# Fitting an antibody Fv to a Bradyrhizobium avidin family protein

A surface that mixes aromatic rings, small polar groups and charges of both signs poses a chemical problem: a binder must cover the nonpolar parts while giving partners to the polar groups it shields from water. Here an antibody Fv meets such a site on an avidin family protein from Bradyrhizobium.

Target sequence: MTWVGKWQNQYGSIVEITSEADGRIEGTFRTALADSGFYGQTVPIVGLHQGNCIGFSSVGSSAAGDRVVSYAGLLRDGKMETAWFVVSDKALVAAGEGEPATLKPLNWWRAVTTSIDTFERVM

Starting Fv: VH: EVQLVQSGAEVKKPGSSVKVSCKASGGSVRVPIASWVRQAPGQGLEWMGVIAPKTNKANYAQKFQGRVTITADESTSTAYMELSSLRSEDTAVYYCARQRHINRLLDSWGQGTLVTVSS VL: NFMLTQPHSVSESPGKTVTISCTRSSGSFRYQYLQWYQQRPGSAPTTVIYEDDERPSGVPDRFSGSIDSSSNSASLTISGLKTEDEADYYCQSYEVPNQAVVFGGGTKLTVL

Backbone model:
Amino acid sequence: MTWVGKWQNQYGSIVEITSEADGRIEGTFRTALADSGFYGQTVPIVGLHQGNCIGFSSVGSSAAGDRVVSYAGLLRDGKMETAWFVVSDKALVAAGEGEPATLKPLNWWRAVTTSIDTFERVM
Amino acid sequence: EVQLVQSGAEVKKPGSSVKVSCKASGGSVRVPIASWVRQAPGQGLEWMGVIAPKTNKANYAQKFQGRVTITADESTSTAYMELSSLRSEDTAVYYCARQRHINRLLDSWGQGTLVTVSS
Amino acid sequence: NFMLTQPHSVSESPGKTVTISCTRSSGSFRYQYLQWYQQRPGSAPTTVIYEDDERPSGVPDRFSGSIDSSSNSASLTISGLKTEDEADYYCQSYEVPNQAVVFGGGTKLTVL
């Protein structure tokens, strides 16, 4: 088995892949980032794999709005090297002092953000 | 809400090393993702590196690769930056700052640690 | 690898408006957020704008940020200038592949 198991990124977040049957990926994701609006949640992931290549996505909805996170990754030297994209429709914006935060629609230029995560197997 | 308190000023000789500590409190995690930034007298801000404390993995600016080591100790809620082979141009105020994940904002800064390197 | 270029200094009278530019040397601000920091002498920097145009709690609405994607530049605009706005201002972005934080060279704002 190439993909099934627990994978931890550089921040401590966990992808647990539970199935790789028929070129498909199923599992869950849990962020270790305490400042995420999704902290404390375990969300399903679905995706595909071919050889050493993998792609998977999750969705979320919270007070910070709706989002999709998608990972594209490569298995190299026992590590899953990934680039990810987060697409968000809205952003939670701070109000002036003493005012509650509000939601602002994002234009397409800023609706997508990206970075790189490296996942290693957790035993 | 996160507070970062750094160790005190240091005077060092060329060729030696310095290790600056940064103790975190008031946050939801024991040690946050932390960047280290220095500022020479009268100069701008210069990023040195960042630590992901849960895995103790660091990334360094190319300029400092090989001379800087950044670590975290969750048991003491403390991050450390060690700079070796000190030169006079390393005289600066060294800051630790909490780094947000998505936007890379440095939204909480320590008070700074003056390191003076003189012969 | 890219640089963020700011003017070395700007000055303007109280009550007027000043704009501080931050120009990215290569690549685009797209997908990477741009922040602005204020630093008074002897103090650590503090955030005045994050995510291009958002103000933290406690920052007056006379501070605003914008990005002009066609010129690959960002601007910090301070209207209704006050003497307390006299400080150094730094823009900041980041690189994705090497995870580096990148600062502009800083701009000294003088309120005359």
């Amino acid at each position: 088995m190439t993909w099934v198991g627990k994978w931890q990124n550089q921040y401590g977040s966990i992808v647990e892949i539970t199935s790789e049957a028929d070129g498909r990926i199923e599992g869950t994701f849990r962020t270790a980032l305490a400042d995420s609006g999704f902290y404390g949640q375990t969300v399903p992931i679905v995706g595909l794999h071919q050889g050493n290549c993998i792609g998977f996505s999750s969705v979320g909805s919270s007070a910070a709005g709706d989002r999709v996170v998608s990972y594209a990754g490569l298995l190299r030297d026992g590590k899953m090297e990934t680039a990810w994209f987060v697409v968000s429709d809205k952003a939670l914006v701070a109000a002036g002092e003493g005012e509650p935060a509000t939601l602002k629609p994002l234009n397409w230029w800023r609706a997508v953000t990206t970075s790189i995560d490296t996942f290693e197997r957790v035993m | 809400e996160v507070q970062l308190v750094q160790s005190g000023a240091e005077v060092k000789k060329p060729g030696s090393s310095v290790k600056v500590s940064c103790k975190a409190s008031g946050g939801s995690v024991r040690v946050p993702i932390a960047s280290w930034v220095r500022q020479a007298p009268g100069q701008g801000l210069e990023w040195m590196g960042v630590i992901a404390p849960k895995t103790n993995k660091a990334n360094y600016a190319q300029k400092f690769q090989g001379r800087v080591t950044i670590t975290a100790d969750e048991s003491t809620s403390t991050a450390y930056m060690e700079l070796s082979s000190l030169r006079s141009e390393d005289t600066a105020v060294y800051y630790c700052a909490r780094q947000r994940h998505i936007n890379r904002l440095l939204d909480s800064w320590g008070q700074g640690t003056l390191v003076t390197v003189s012969s | 690898n890219f640089m963020l270029t700011q003017p070395h200094s700007v000055s303007e009278s109280p009550g007027k408006t000043v704009t501080i530019s931050c120009t990215r040397s290569s690549g685009s601000f797209r997908y990477q957020y741009l922040q602005w920091y204020q630093q008074r002498p002897g103090s650590a920097p503090t955030t005045v704008i994050y995510e291009d145009d958002e103000r933290p709690s406690g920052v007056p609405d006379r501070f605003s940020g914008s990005i002009d994607s066609s010129s690959n530049s960002a601007s910090l605009t301070i209207s209704g200038l006050k003497t307390e706005d006299e400080a150094d201002y730094y823009c900041q972005s980041y690189e994705v592949p090497n995870q580096a934080v990148v600062f502009g060279g800083g701009t000294k704002l003088t309120v005359l």

Nothing is measured in a laboratory: the structures are predicted, and each effect is judged from a computed rating of the interface. Numbering runs sequentially along each chain. Binder residues are marked VH or VL, and each step is compared with the current lead, the best design up to that point.

1. The substitution VH A34L enlarges a CDR-H1 alanine that has no consistent contact with the target. Predicted binding is much stronger, and the variant becomes the current lead. Leucine makes no lasting contact either, but VH Pro32 and VH Ile33 now rest against target Leu33, and VH Thr55 against target Tyr11. The added bulk probably acts indirectly, by positioning the nearby loops.

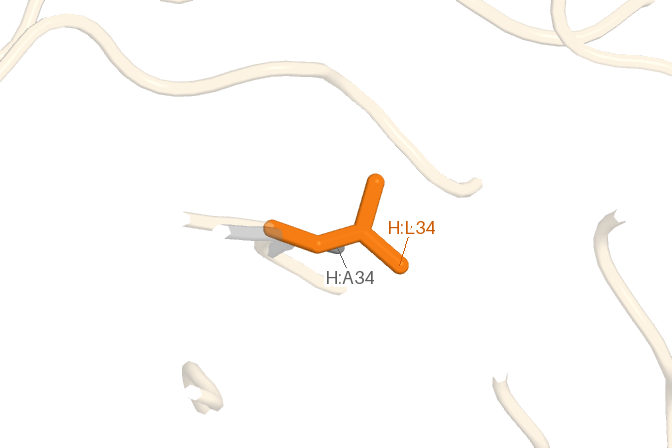
VH A34L, with no target residue near enough to draw; close-ups show the old side chain in gray, the new in orange and target residues in blue. Each close-up shows one of several predicted models, with close polar atoms joined by dashes; the description keeps to bonds found in a majority of the models.

2. In CDR-H3, VH I102R puts arginine in place of an isoleucine that lies against target Trp84. The variant is predicted to bind worse and is set aside. Arginine leaves the ring, meets target Val86 and hydrogen-bonds to target Ser88 and Thr113. In this arrangement, the new bonds may not repay the lost aromatic contact and the cost of partly burying a charge.

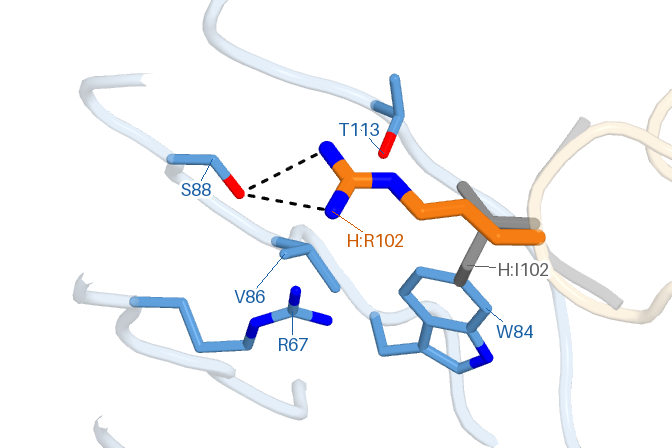
VH I102R with target Arg67, Trp84, Val86, Ser88 and Thr113.

3. VH A52G removes a CDR-H2 methyl group that touches target Tyr11. Predicted binding is much weaker, so alanine stays. The complex cannot be modelled reliably, which leaves no new contacts to interpret. Plausibly the methyl fills a small space beside the ring, and glycine may also loosen the loop.

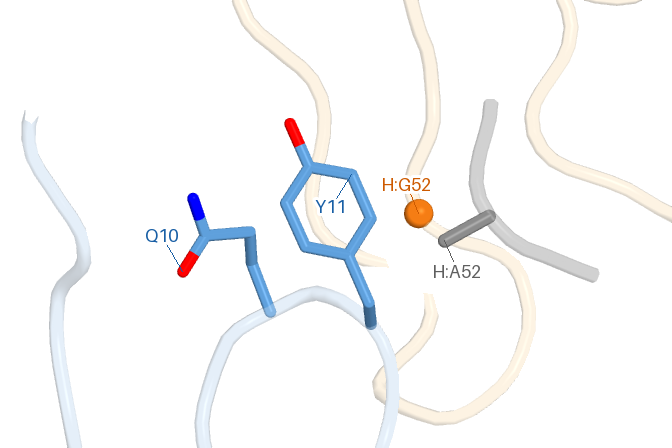
VH A52G beside target Gln10 and Tyr11.

4. VL V96I lengthens a CDR-L3 valine lying along target Thr114 and Ser115. The substitution is predicted to be tolerated, with no clear gain, and is not kept. Isoleucine retains those contacts and also reaches target Ile116. There seems to be room for another carbon here, but little reward for supplying it.

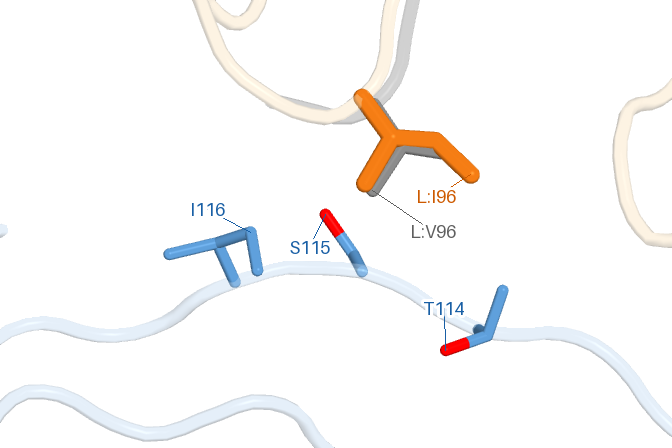
VL V96I along target Thr114, Ser115 and Ile116.

5. VL D52R reverses the charge of a CDR-L2 aspartate that forms a salt bridge with target Arg110. The variant scores below the current lead and is dropped. The new arginine lies against target Trp109, while VL Glu51 takes over the pairing with target Arg110. VL Tyr33 gains a hydrogen bond to that residue, but VL Phe29 and VL Gln32 lose theirs, and VL Arg30 leaves the tryptophan. Repulsion between like charges probably rearranges the patch.

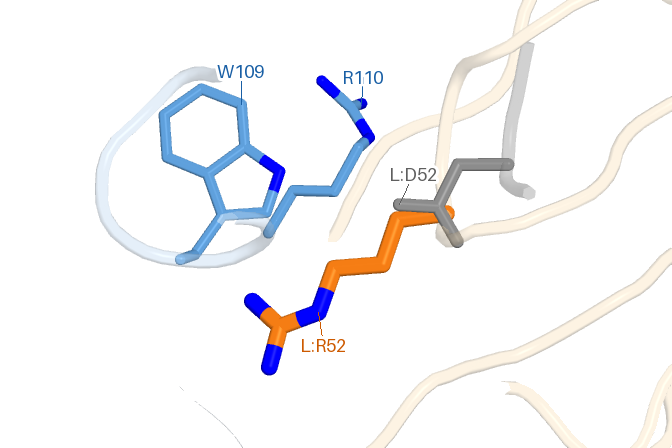
VL D52R with target Trp109 and Arg110.

6. VL V96E places a carboxylate where valine meets target Thr114 and Ser115. It is predicted to be damaging, and valine remains. Glutamate hydrogen-bonds to target Ser115 and touches target Ile116; elsewhere, VL Gln99 settles against target Tyr11 and VL Glu54 parts from target Val93. Since isoleucine is tolerated here, the likely cost is stripping water from a charge.

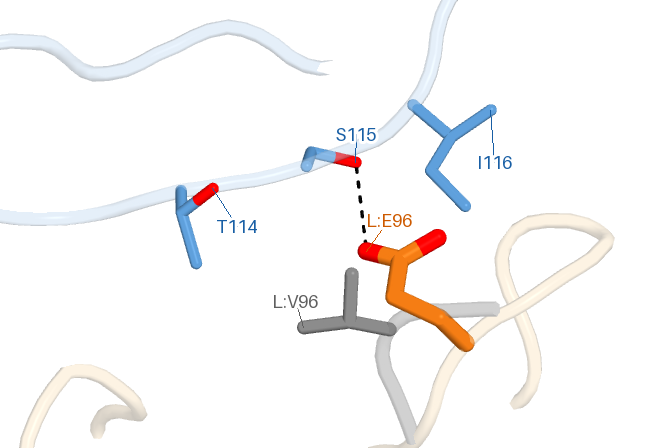
VL V96E beside target Thr114, Ser115 and Ile116.

7. VH R100T exchanges a CDR-H3 arginine, salt-bridged to target Asp35, for a short neutral residue. This design is predicted to bind far more weakly and is discarded. Threonine only grazes the aspartate, and contacts disappear between VH Pro32 and target Leu33, VH Thr55 and target Tyr11, and VL Glu54 and target Val93. Arginine's reach and charge appear to steady much of the interface.

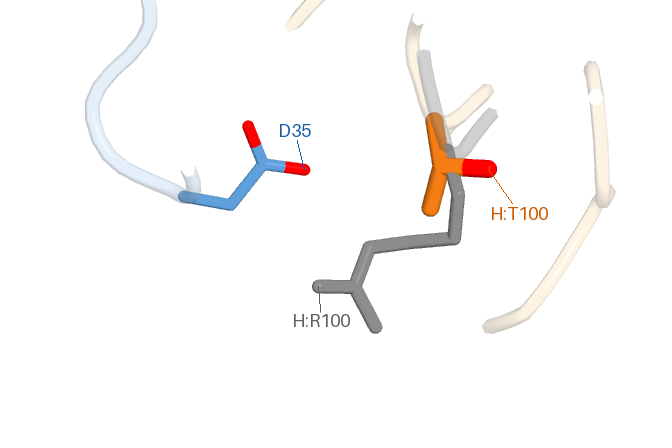
VH R100T with target Asp35.

8. VH I33V trims a CDR-H1 isoleucine that spans target Tyr11 and Leu33. Predicted binding is weaker, and the current lead stands. Valine keeps the tyrosine but misses the leucine, although VL Asp52 and VL Gln99 gain close contact with target Arg110 and Tyr11, respectively. Isoleucine's extra carbon probably helps bridge this hydrophobic patch.

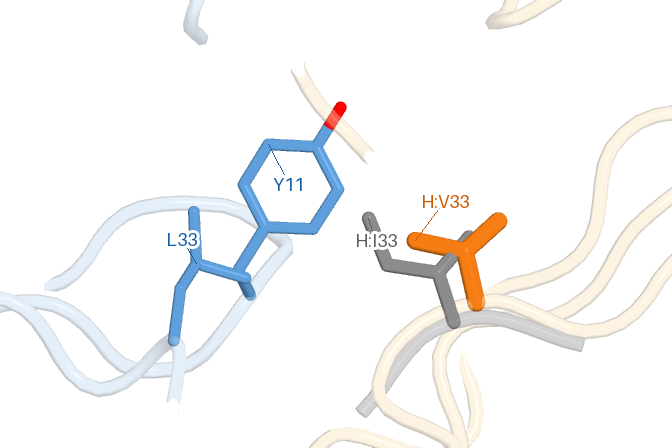
VH I33V with target Tyr11 and Leu33.

9. VL P97I replaces a CDR-L3 proline that just brushes target Ile116. The substitution is predicted to be advantageous and joins VH A34L in the current lead. Isoleucine's own contact is equally faint, but VL Gln32 gains a hydrogen bond to the backbone of target Thr114. Releasing proline's backbone constraint may let the neighbouring loops settle more favorably.

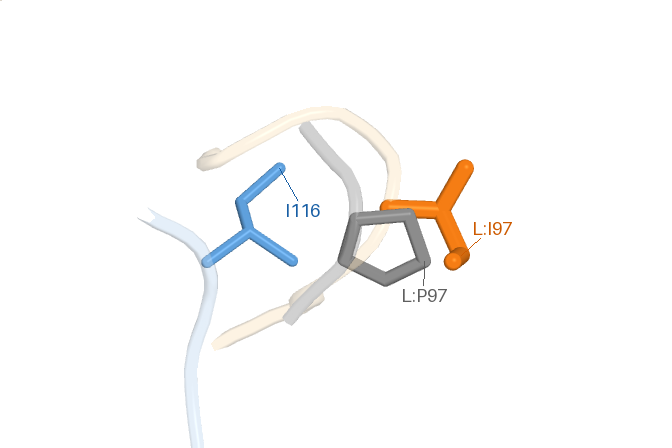
VL P97I near target Ile116.

10. VH K57T shortens and neutralizes a CDR-H2 lysine that lies against target Gln10 and pairs with target Glu120. The variant is predicted to bind worse and is not adopted. Threonine retains the glutamine contact but lacks the salt bridge. VH Ile33 also loses target Leu33, VH Thr55 loses target Tyr11, and VL Tyr33 loses target Thr113, suggesting that the charge pair helps seat the Fv.

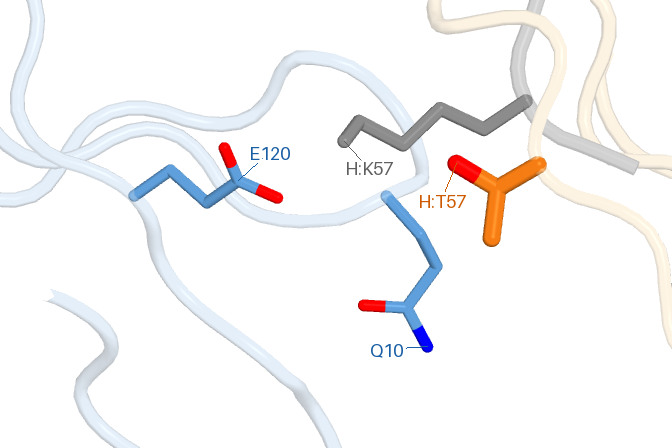
VH K57T with target Gln10 and Glu120.

11. VL R55I makes a nonpolar residue of a CDR-L2 arginine that scarcely reaches target Ala94. Predicted binding is essentially unchanged, and arginine is retained. Isoleucine has no persistent target contact, so this peripheral position probably contributes little with either side chain.

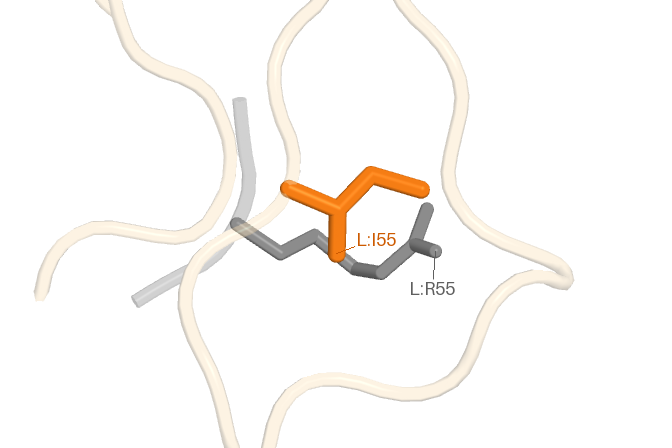
VL R55I, with no target residue close enough to show.

12. VH K57Q substitutes a neutral amide for the lysine that contacts target Gln10 and Glu120. It scores below the current lead, so lysine stays. Glutamine touches target Gln10 without a salt bridge. Neighbouring contacts shift and VH Arg104 gains a hydrogen bond to target Thr114, but VH Ile33 and VH Thr55 again lose target Leu33 and Tyr11. With both short and longer neutral residues faring worse, the missing charge is the likely cause.

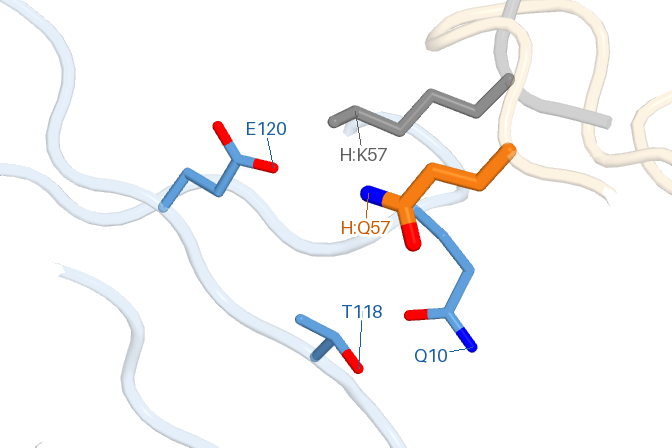
VH K57Q with target Gln10, Thr118 and Glu120.

13. VL R30G removes the side chain of a CDR-L1 arginine that covers target Trp109 and hydrogen-bonds to its backbone. The change is predicted to be damaging and is left out. Glycine forms a backbone hydrogen bond to target Arg110, but VL Phe29 loses its own bond there, along with its contact with the tryptophan. Less coverage of the ring and a more flexible loop could both contribute.

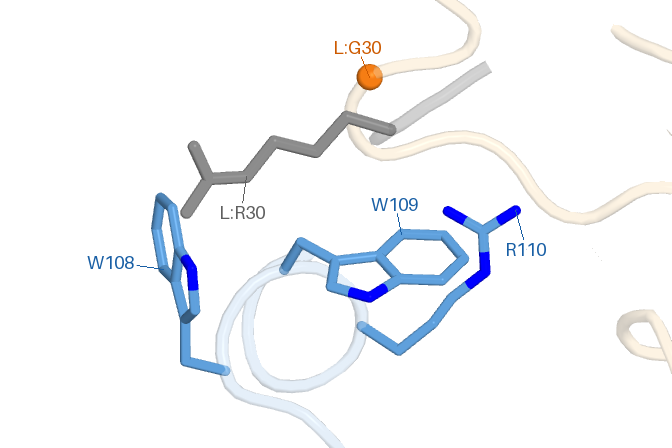
VL R30G beside target Trp108, Trp109 and Arg110.

14. VH I102R again replaces the isoleucine against target Trp84, now in a design carrying VL P97I. The variant is predicted to bind more tightly and becomes the current lead. This time arginine only skims target Ser88, Ala91 and Leu106, while VH Arg104 gains a hydrogen bond to target Tyr11. The charge may stay better hydrated than in step 2. VL P97I is the only sequence difference between the two cases, but the contacts do not show how it reverses the outcome.

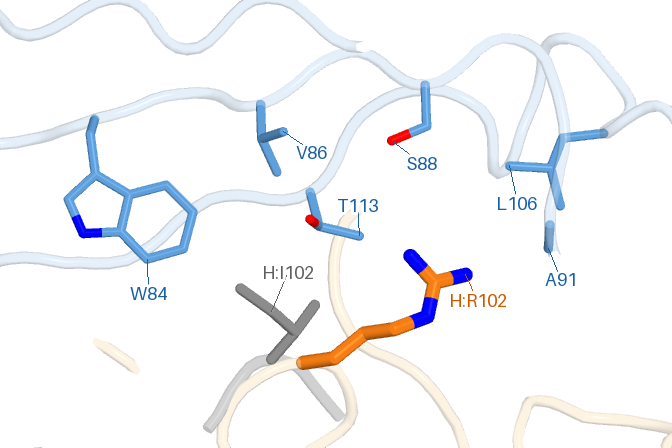
VH I102R with target Trp84, Val86, Ser88, Ala91, Leu106 and Thr113.

The best design overall carries VH A34L, VL P97I and VH I102R. It is predicted to bind far better than the starting Fv, and its interface is modelled with confidence.

Final Fv: VH: EVQLVQSGAEVKKPGSSVKVSCKASGGSVRVPILSWVRQAPGQGLEWMGVIAPKTNKANYAQKFQGRVTITADESTSTAYMELSSLRSEDTAVYYCARQRHRNRLLDSWGQGTLVTVSS VL: NFMLTQPHSVSESPGKTVTISCTRSSGSFRYQYLQWYQQRPGSAPTTVIYEDDERPSGVPDRFSGSIDSSSNSASLTISGLKTEDEADYYCQSYEVINQAVVFGGGTKLTVL

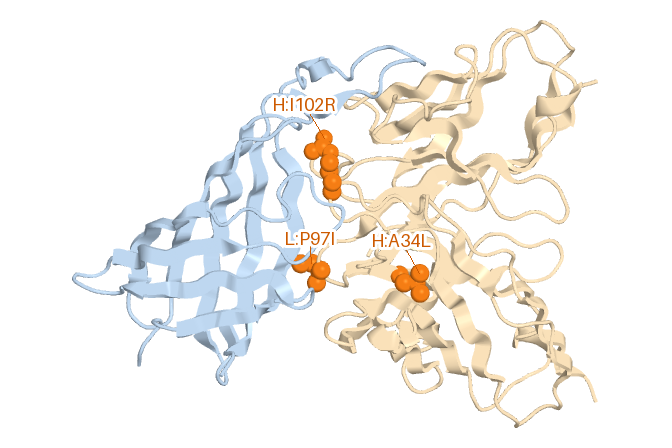
The whole final complex, with the target in pale blue, the binder in pale orange and the substituted side chains as orange spheres.

For this target, the predictions favor matched charges: long positive side chains at VH 100 and VH 57, facing target Asp35 and Glu120, and an acid at VL 52, facing target Arg110. They also favor close coverage of the hydrophobic patches, with VH Ile33 across target Tyr11 and Leu33, VH Ala52 against that tyrosine, and VL Arg30 over target Trp109. VL 96 suits a branched nonpolar residue. They disfavor neutralizing or reversing the paired charges, trimming the covering side chains, or placing an acid at VL 96. The predicted gains come from residues with little direct contact, namely VH Leu34, VL Ile97 and VH Arg102, the last favored only once VL Ile97 is present.